# Nanobody substitutions at the surface of a Brix domain protein

The target was a Brix domain-containing protein from the TACK group of archaea, and the sequence used may represent a single domain of it. The binding site combined arginine-rich loops, a partly hydrophobic face formed mainly by strands, and a loop near the C terminus. The binder was a nanobody of 113 residues, numbered sequentially along the chain rather than by an antibody convention.

Target sequence: MTILITTSRRTNQRTRRLAKELSWVIPFSIKINRGHMSLDDLRRLMYVKGFSKLIIITSRRGNPCTINFLYPSLKKFEYFLTLEIVGLKLQVDSKTHTILNEIQLRYIGGDKRIFEKLKTFIGEYLYDPLRKNGIKGYLSIREGEGHTILQFEDMDGEPIYPLLKVVLMRNELWC

Starting nanobody: QVQLQESGGGLVQPGGSLRLSCAASGTTIEDYVMGWYRQAPGKERELVASIIDDDLARYAESVEGRFTISRDNVKNTLYLQMNSLKPEDTAMYYCRDLDSDSWGQGTQVTVSS

Predicted structure:
Amino acid sequence: MTILITTSRRTNQRTRRLAKELSWVIPFSIKINRGHMSLDDLRRLMYVKGFSKLIIITSRRGNPCTINFLYPSLKKFEYFLTLEIVGLKLQVDSKTHTILNEIQLRYIGGDKRIFEKLKTFIGEYLYDPLRKNGIKGYLSIREGEGHTILQFEDMDGEPIYPLLKVVLMRNELWC
Amino acid sequence: QVQLQESGGGLVQPGGSLRLSCAASGTTIEDYVMGWYRQAPGKERELVASIIDDDLARYAESVEGRFTISRDNVKNTLYLQMNSLKPEDTAMYYCRDLDSDSWGQGTQVTVSS
């Protein structure tokens, strides 16, 4: 049931920070430092530790570039969803520190394919009672200008970061 | 600073095969997110294949099942195996390190009867 969140091996501080902040706002997720682990090392670690899902964040020129949602199979990882990041705001940018132990996914607007795949990968409703100092909130999928917005919110509808502006990965030039 | 040099392009008949190579120097590419792109005359440059780390590969829909991206970390070289080539695969092919946004100079592939 647990989601492992990490980066590609070549990475940077801001990409590692996004991975960490995602782990704070997605219940049942854990961030690890990639270090020198191969993909086979990750797959074995996930098998031994009981992780069923992997998120890998890549970077370009010091910034997060893609978020890759993956399932392990016997010999490799299989892509389920890839999002290109076209805009980003982190908790560190807002000088906040918020942990969510309960989220409800909501579709408000934007690319419904992204919502349906996130619902399948993450779950529509999550509650981890063991996650200390967490609050209840939402992950709202919203329409943006030429992209989809992934917006965490508290119960009053106030923004919780990270906020991600994304598009589905295409055949075009990345990031 | 990585430098990339493509090779292996040429003229081939429809249905034929080519293997492109991208030799990297200046640094190792073992940990890099790498890709092959192509640009046909009058068209925008498009992603053909990418690879994250060891072997997490992705392909454009138009080449899936026909092309294979791979990496040889000992030789510090990225490859694109192109099978069942079609005239619409005719393009200049470029190797790219996505993280540093470094590009090679390209190698021409022409598929014509």

All structures and binding effects described here were computed, and none was measured. Each variant was built on and compared with the baseline, the best design up to that point.

In the starting model, the nanobody's CDR1 lay against target R9 and R10. CDR2 reached from the target's basic loops across to its strands, while CDR3 met target R10, R60, R61 and W174. The framework also took part, with binder L47 forming a backbone hydrogen bond to target N171.

## Y to N at position 32 and R to K at position 58

Changing Y to N at position 32 together with R to K at position 58 was predicted to diminish binding greatly. In the baseline, binder Y32 in CDR1 lay against target R10 and hydrogen-bonded to it. Binder R58 in CDR2 rested on target Y79 and M169 and hydrogen-bonded to T82. The variant could not be placed reliably on the target. Asparagine lacks the aromatic ring, and lysine keeps the charge but lacks the flat guanidinium group, so either loss could have been responsible.

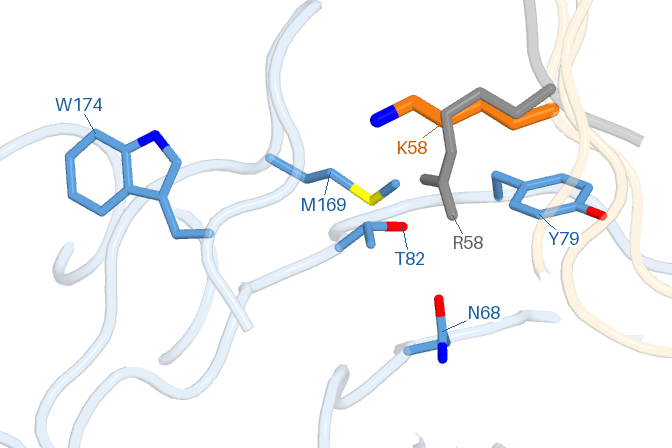
R to K at position 58 near target Y79, T82 and M169, with the old side chain in gray, the new one in orange and target residues in blue. Throughout, dashed lines are the polar contacts of just the one model drawn; the text follows the consensus of the predictions, so the two can differ.

## R to P at position 58

With R to P at position 58, predicted affinity was much lower, and no dependable binding geometry emerged. Proline could not reproduce arginine's reach to target Y79 and M169 or donate a hydrogen bond to T82. Its ring also constrains the backbone, which may have added to the cost.

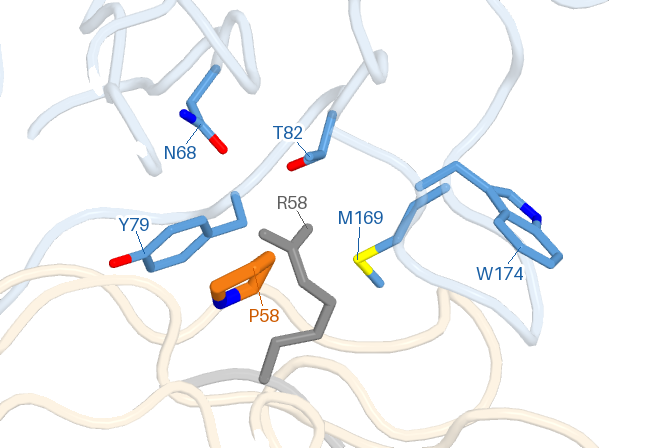
R to P at position 58, shown with target Y79, T82 and M169.

## I to E at position 52 and R to Y at position 58

The variant pairing I to E at position 52 with R to Y at position 58 underperformed badly in silico. Binder I52 in CDR2 had made a nonpolar contact with target T58, and glutamate introduced a charge there. Tyrosine replaced the arginine bridging target Y79, T82 and M169 with a stiffer, neutral group. The model left the binding orientation uncertain, and the two effects could not be separated.

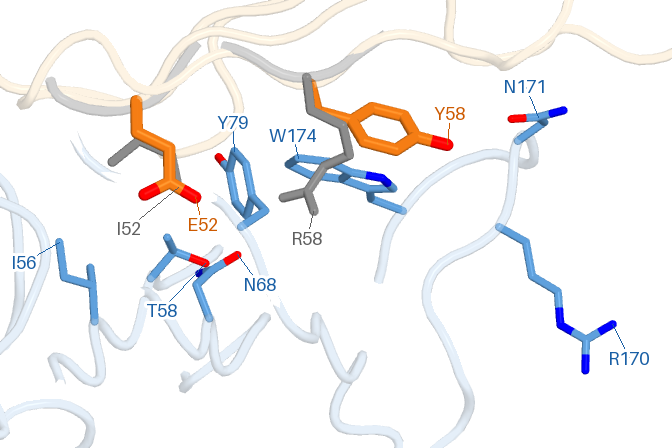
I to E at position 52 and R to Y at position 58, overlaid on the baseline pose beside target I56, T58 and Y79.

## R to M at position 96

Substituting R to M at position 96 was predicted to destabilize the complex. Binder R96 in CDR3 had sat close to target R60, an apparently unfavorable pairing of positive charges, whereas methionine only grazed that residue. Binder D101 gained a salt bridge to target R61 but stopped packing against R60. These contacts did not clearly explain the decline, and removing an apparent repulsion was not enough to help.

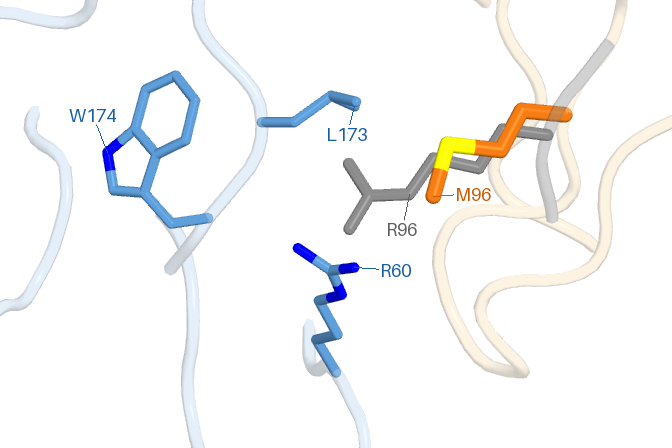
R to M at position 96, shown with target R60, L173 and W174.

## L to Y at position 56

The substitution L to Y at position 56 was far inferior by the score. Binder L56 in CDR2 had nestled against target L70 and Y79 on the strand face. With tyrosine, the model found no credible arrangement of the complex, suggesting that a larger, rigid ring with a polar tip fitted this hydrophobic patch poorly.

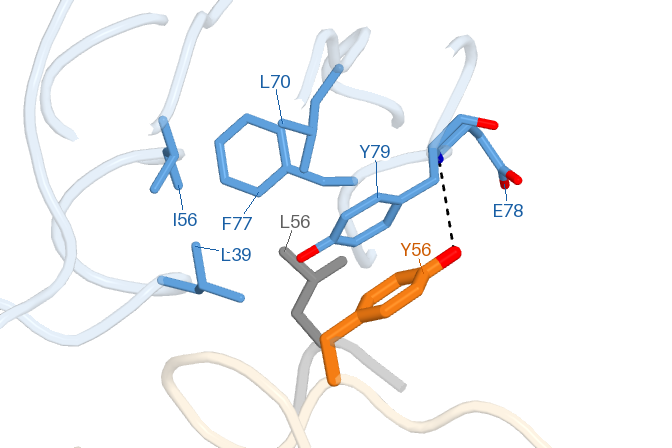
L to Y at position 56 among target L39, L70, F77 and Y79.

## V to G at position 33

Predicted affinity fell sharply with V to G at position 33. Binder V33 in CDR1 had rested against target T58, and the glycine variant had no well-defined bound position. Removing the side chain probably sacrificed that contact and may also have loosened the loop.

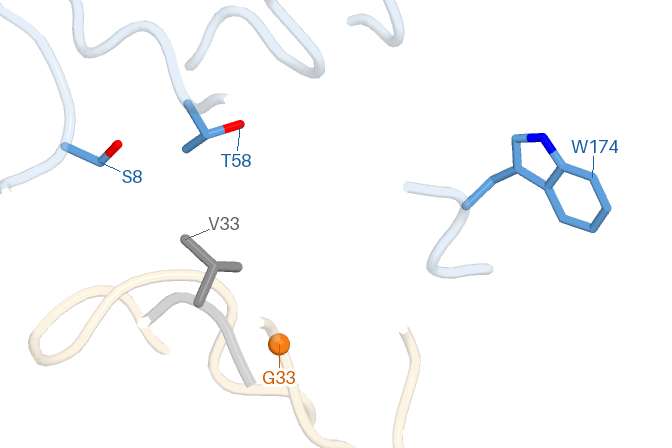
V to G at position 33, shown with target S8, T58 and W174.

## D to E at position 99

Changing D to E at position 99 was predicted to boost binding. Binder D99 in CDR3 had touched target R10 and shared a backbone hydrogen bond with R61. Glutamate kept both interactions and also reached target S59, packing against it and forming a hydrogen bond. The extra methylene plausibly supplied that reach while preserving a negative charge in basic surroundings. Although binder Y32 lost its hydrogen bond to R10, this variant became the baseline.

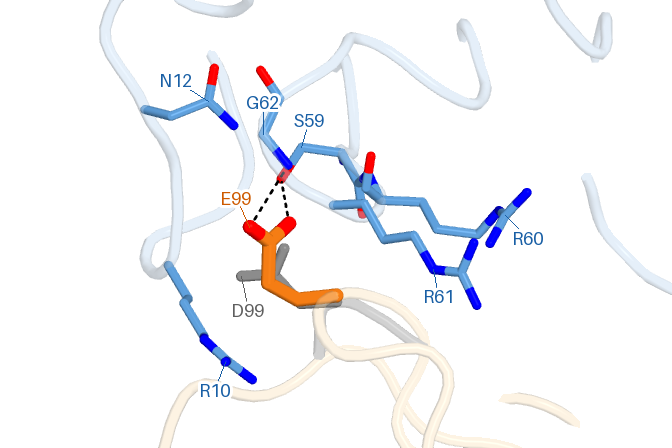
D to E at position 99, shown with target R10, S59 and R61.

## D to Y at position 54 and R to L at position 96

Combining D to Y at position 54 with R to L at position 96 was predicted to destabilize the complex severely. In the new baseline, binder D54 in CDR2 formed a salt bridge with target R9, contacted S38 and L39, and hydrogen-bonded to the L39 backbone. Binder R96, still near target R60, donated a hydrogen bond to the W174 backbone. Tyrosine could not supply the salt bridge, nor leucine that hydrogen bond. No trustworthy complex was obtained, and neither substitution could be singled out.

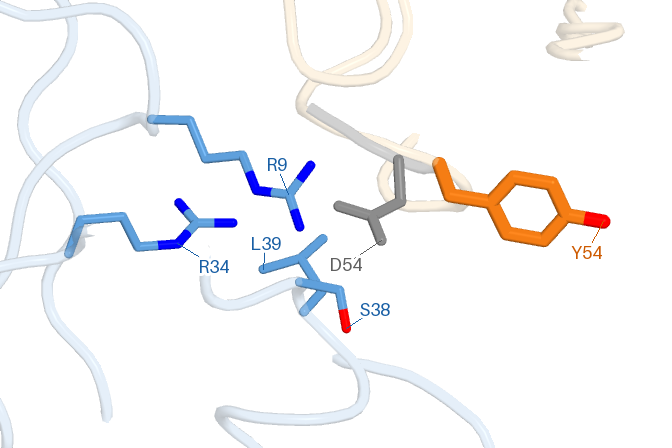
D to Y at position 54, shown with target R9, R34, S38 and L39.

## R to L at position 58

The variant with R to L at position 58 underperformed by a wide margin in silico and lacked a reliable docking geometry. Leucine offered a hydrophobic surface for target Y79 and M169 but no donor for T82. Together with the earlier replacements, this suggested that the position needed arginine's combination of length, flat shape and hydrogen bonding.

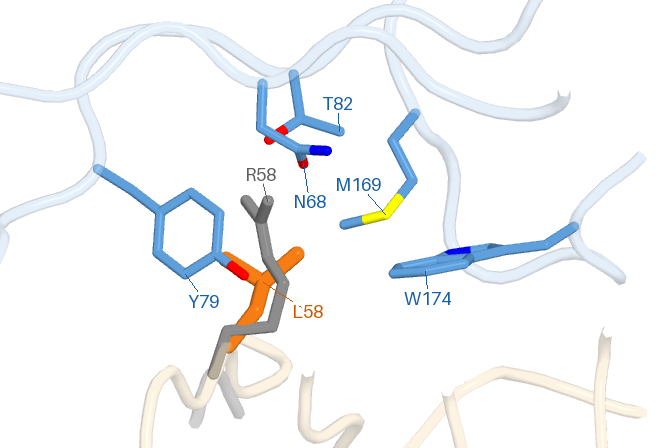
R to L at position 58, shown with target Y79, T82 and M169.

## S to T at position 50

With S to T at position 50, predicted affinity was lower. Binder S50 in CDR2 had lain against target W174, but threonine held no persistent contact with the target. Its added methyl group may have disturbed a close fit beside the tryptophan ring. A new hydrogen bond from binder E99 to the backbone of target R61 did not make up the difference.

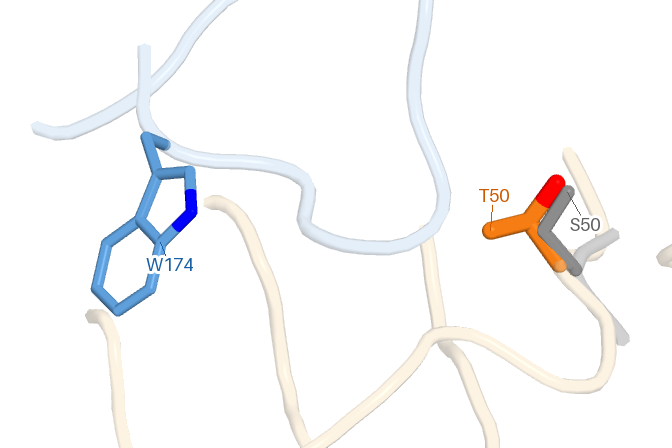
S to T at position 50 beside target W174.

## E to V at position 30 and Y to D at position 32

Introducing E to V at position 30 with Y to D at position 32 was superior by the score. In CDR1, position 30 only brushed target R9 with either side chain. Binder Y32 had simply leaned on target R10, whereas D32 formed a salt bridge with it. Binder D31 gained packing and a backbone hydrogen bond with R10, and binder L56 gained a hydrogen bond from its backbone to target Y79. Better charge complementarity around R10 was a plausible explanation, but neither substitution was tested alone. Both were carried forward.

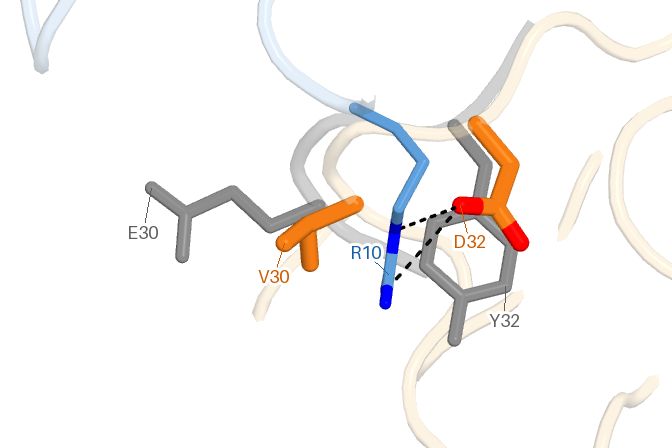
Y to D at position 32 and E to V at position 30, shown with target R10.

## R to P at position 58 with V30, D32 and E99

On the updated baseline, R to P at position 58 was predicted to diminish binding drastically. Arginine had still been contacting target Y79, T82 and M169, and without it the nanobody's placement was again unresolved. The gains in CDR1 and CDR3 evidently could not compensate.

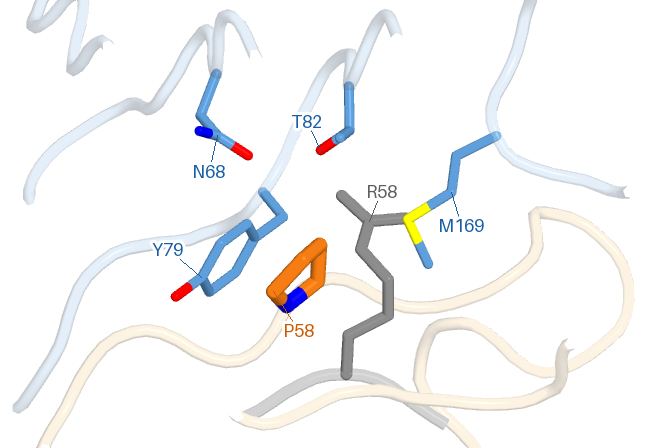
R to P at position 58 near target N68, Y79, T82 and M169.

## I to K at position 52 and L to M at position 98

Predicted affinity was far lower for I to K at position 52 combined with L to M at position 98. The nanobody shifted on the target. Binder K52 kept the contact with target T58, added one with W174, and hydrogen-bonded to the backbones of S59 and C175. Binder L98 in CDR3 had packed against target R60 and W174, but M98 found no lasting partner.

Binder D31 gained a salt bridge to target R10 while losing its contacts with R9 and its backbone hydrogen bond to R10. Further new contacts, from binder L47 to target E172 and binder S50 to target W174, did not rescue the variant. Either substitution could have driven the rearrangement.

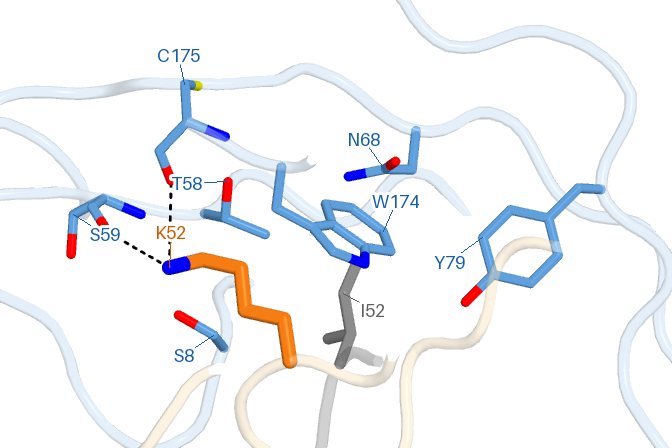
I to K at position 52, shown with target T58, S59, W174 and C175.

## I to T at position 52

The substitution I to T at position 52 was predicted to destabilize the complex strongly, leaving no convincing bound orientation. Threonine retains isoleucine's branching near the backbone but is smaller and more polar. The result suggested that this position, beside target T58, depended on hydrophobic bulk.

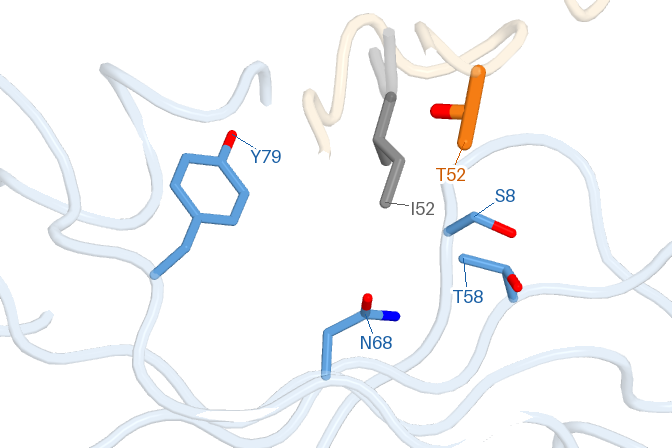
I to T at position 52, shown with target S8, T58, N68 and Y79.

## I to L at position 52

The variant with I to L at position 52 outperformed the baseline in silico. Isoleucine had contacted target T58, whereas leucine settled against target L39 and I56. Moving the branch one carbon outward apparently gave the side chain more hydrophobic partners, consistent with the poor showing of variants carrying polar or charged residues here.

Elsewhere, binder T27 gained a hydrogen bond to target R10, and binder R71 came near the like-charged target R9. Binder D53 lost its packing with R9, D54 its packing with S38, and L56 its backbone hydrogen bond to Y79. Leucine was adopted into the baseline.

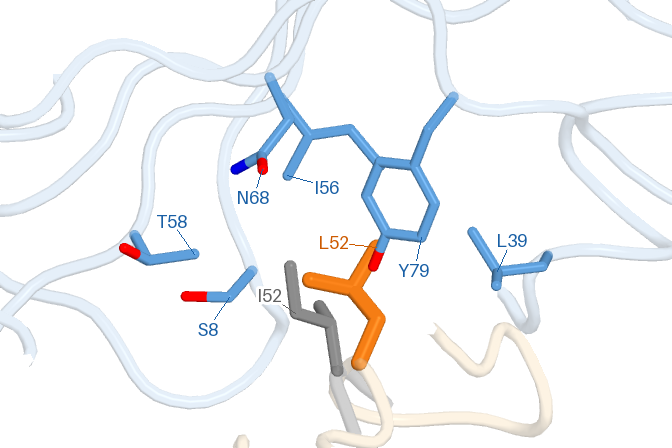
I to L at position 52, shown with target L39, I56 and T58.

## L to A at position 56

Changing L to A at position 56 was markedly inferior by the score. Binder L56 by now sat among target L39, L70, F77 and Y79, and the alanine variant could not be positioned with confidence. A methyl group was probably too small to fill this patch. Since tyrosine had also fared poorly, the site appeared to select for size and shape.

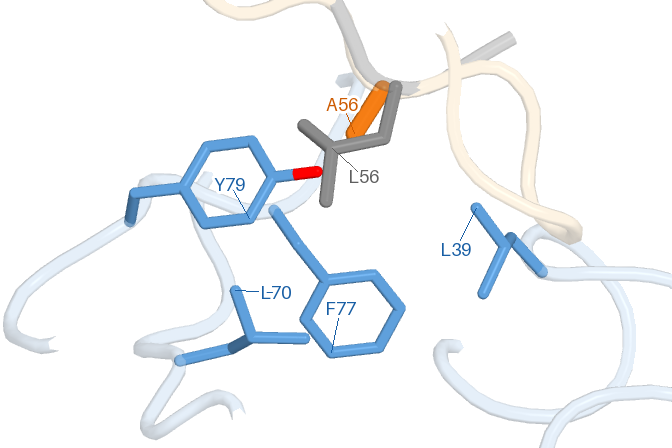
L to A at position 56, overlaid on the baseline pose among target L39, L70, F77 and Y79.

## D to E at position 31

With D to E at position 31, predicted affinity was essentially unchanged. Binder D31 in CDR1 had packed against both target R9 and R10 and formed salt bridges with each. Glutamate kept the packing with R9, as well as the salt bridge and backbone hydrogen bond to R10. It lost the R9 salt bridge and R10 packing but gained a hydrogen bond to target H36. These changes seemed to balance, and D31 was retained.

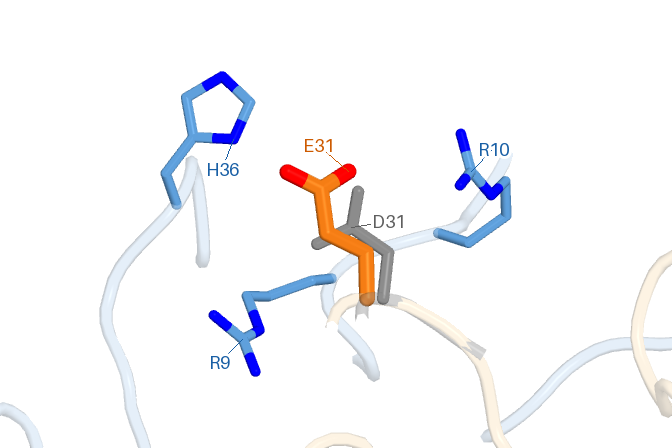
D to E at position 31, shown with target R9, R10 and H36.

## The resulting design

The best design carried E to V at position 30, Y to D at position 32, I to L at position 52 and D to E at position 99. It was far superior to the starting nanobody by the score, and its interface was predicted with confidence.

Final nanobody: QVQLQESGGGLVQPGGSLRLSCAASGTTIVDDVMGWYRQAPGKERELVASILDDDLARYAESVEGRFTISRDNVKNTLYLQMNSLKPEDTAMYYCRDLESDSWGQGTQVTVSS

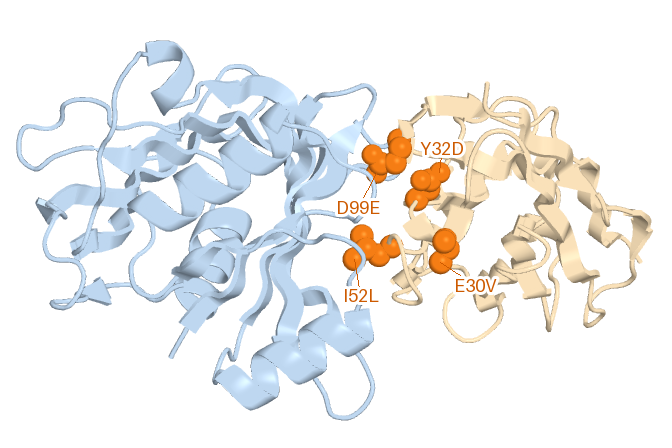
The final complex, with the target in pale blue, the nanobody in pale orange and side chains that differ from the start as orange spheres.

## What the target wants from a binder

The predictions favored acidic side chains facing the target's basic loops. Binder D31 and D32 engaged target R10, with D31 also bridging to R9, while binder D53 paired with target R34 and D101 with R60 and R61. Position 31 accepted either acid, whereas position 99 preferred glutamate, which reached target S59.

On the hydrophobic face, the models favored leucine at binder position 52, against target L39 and I56, and at position 56, against target L39, L70, F77 and Y79. They also favored arginine at position 58, which in the final complex lay on target Y79 and M169 and hydrogen-bonded to N68 and T82. Binder V33, S50 and L98 surrounded target W174, although the evidence for L98 came only from a paired substitution.

The predictions argued against replacing R58, placing polar or charged groups at position 52, moving to a much larger or smaller residue at 56, removing the side chain at 33, or branching it at 50. They also favored keeping binder R96, despite its proximity to target R60.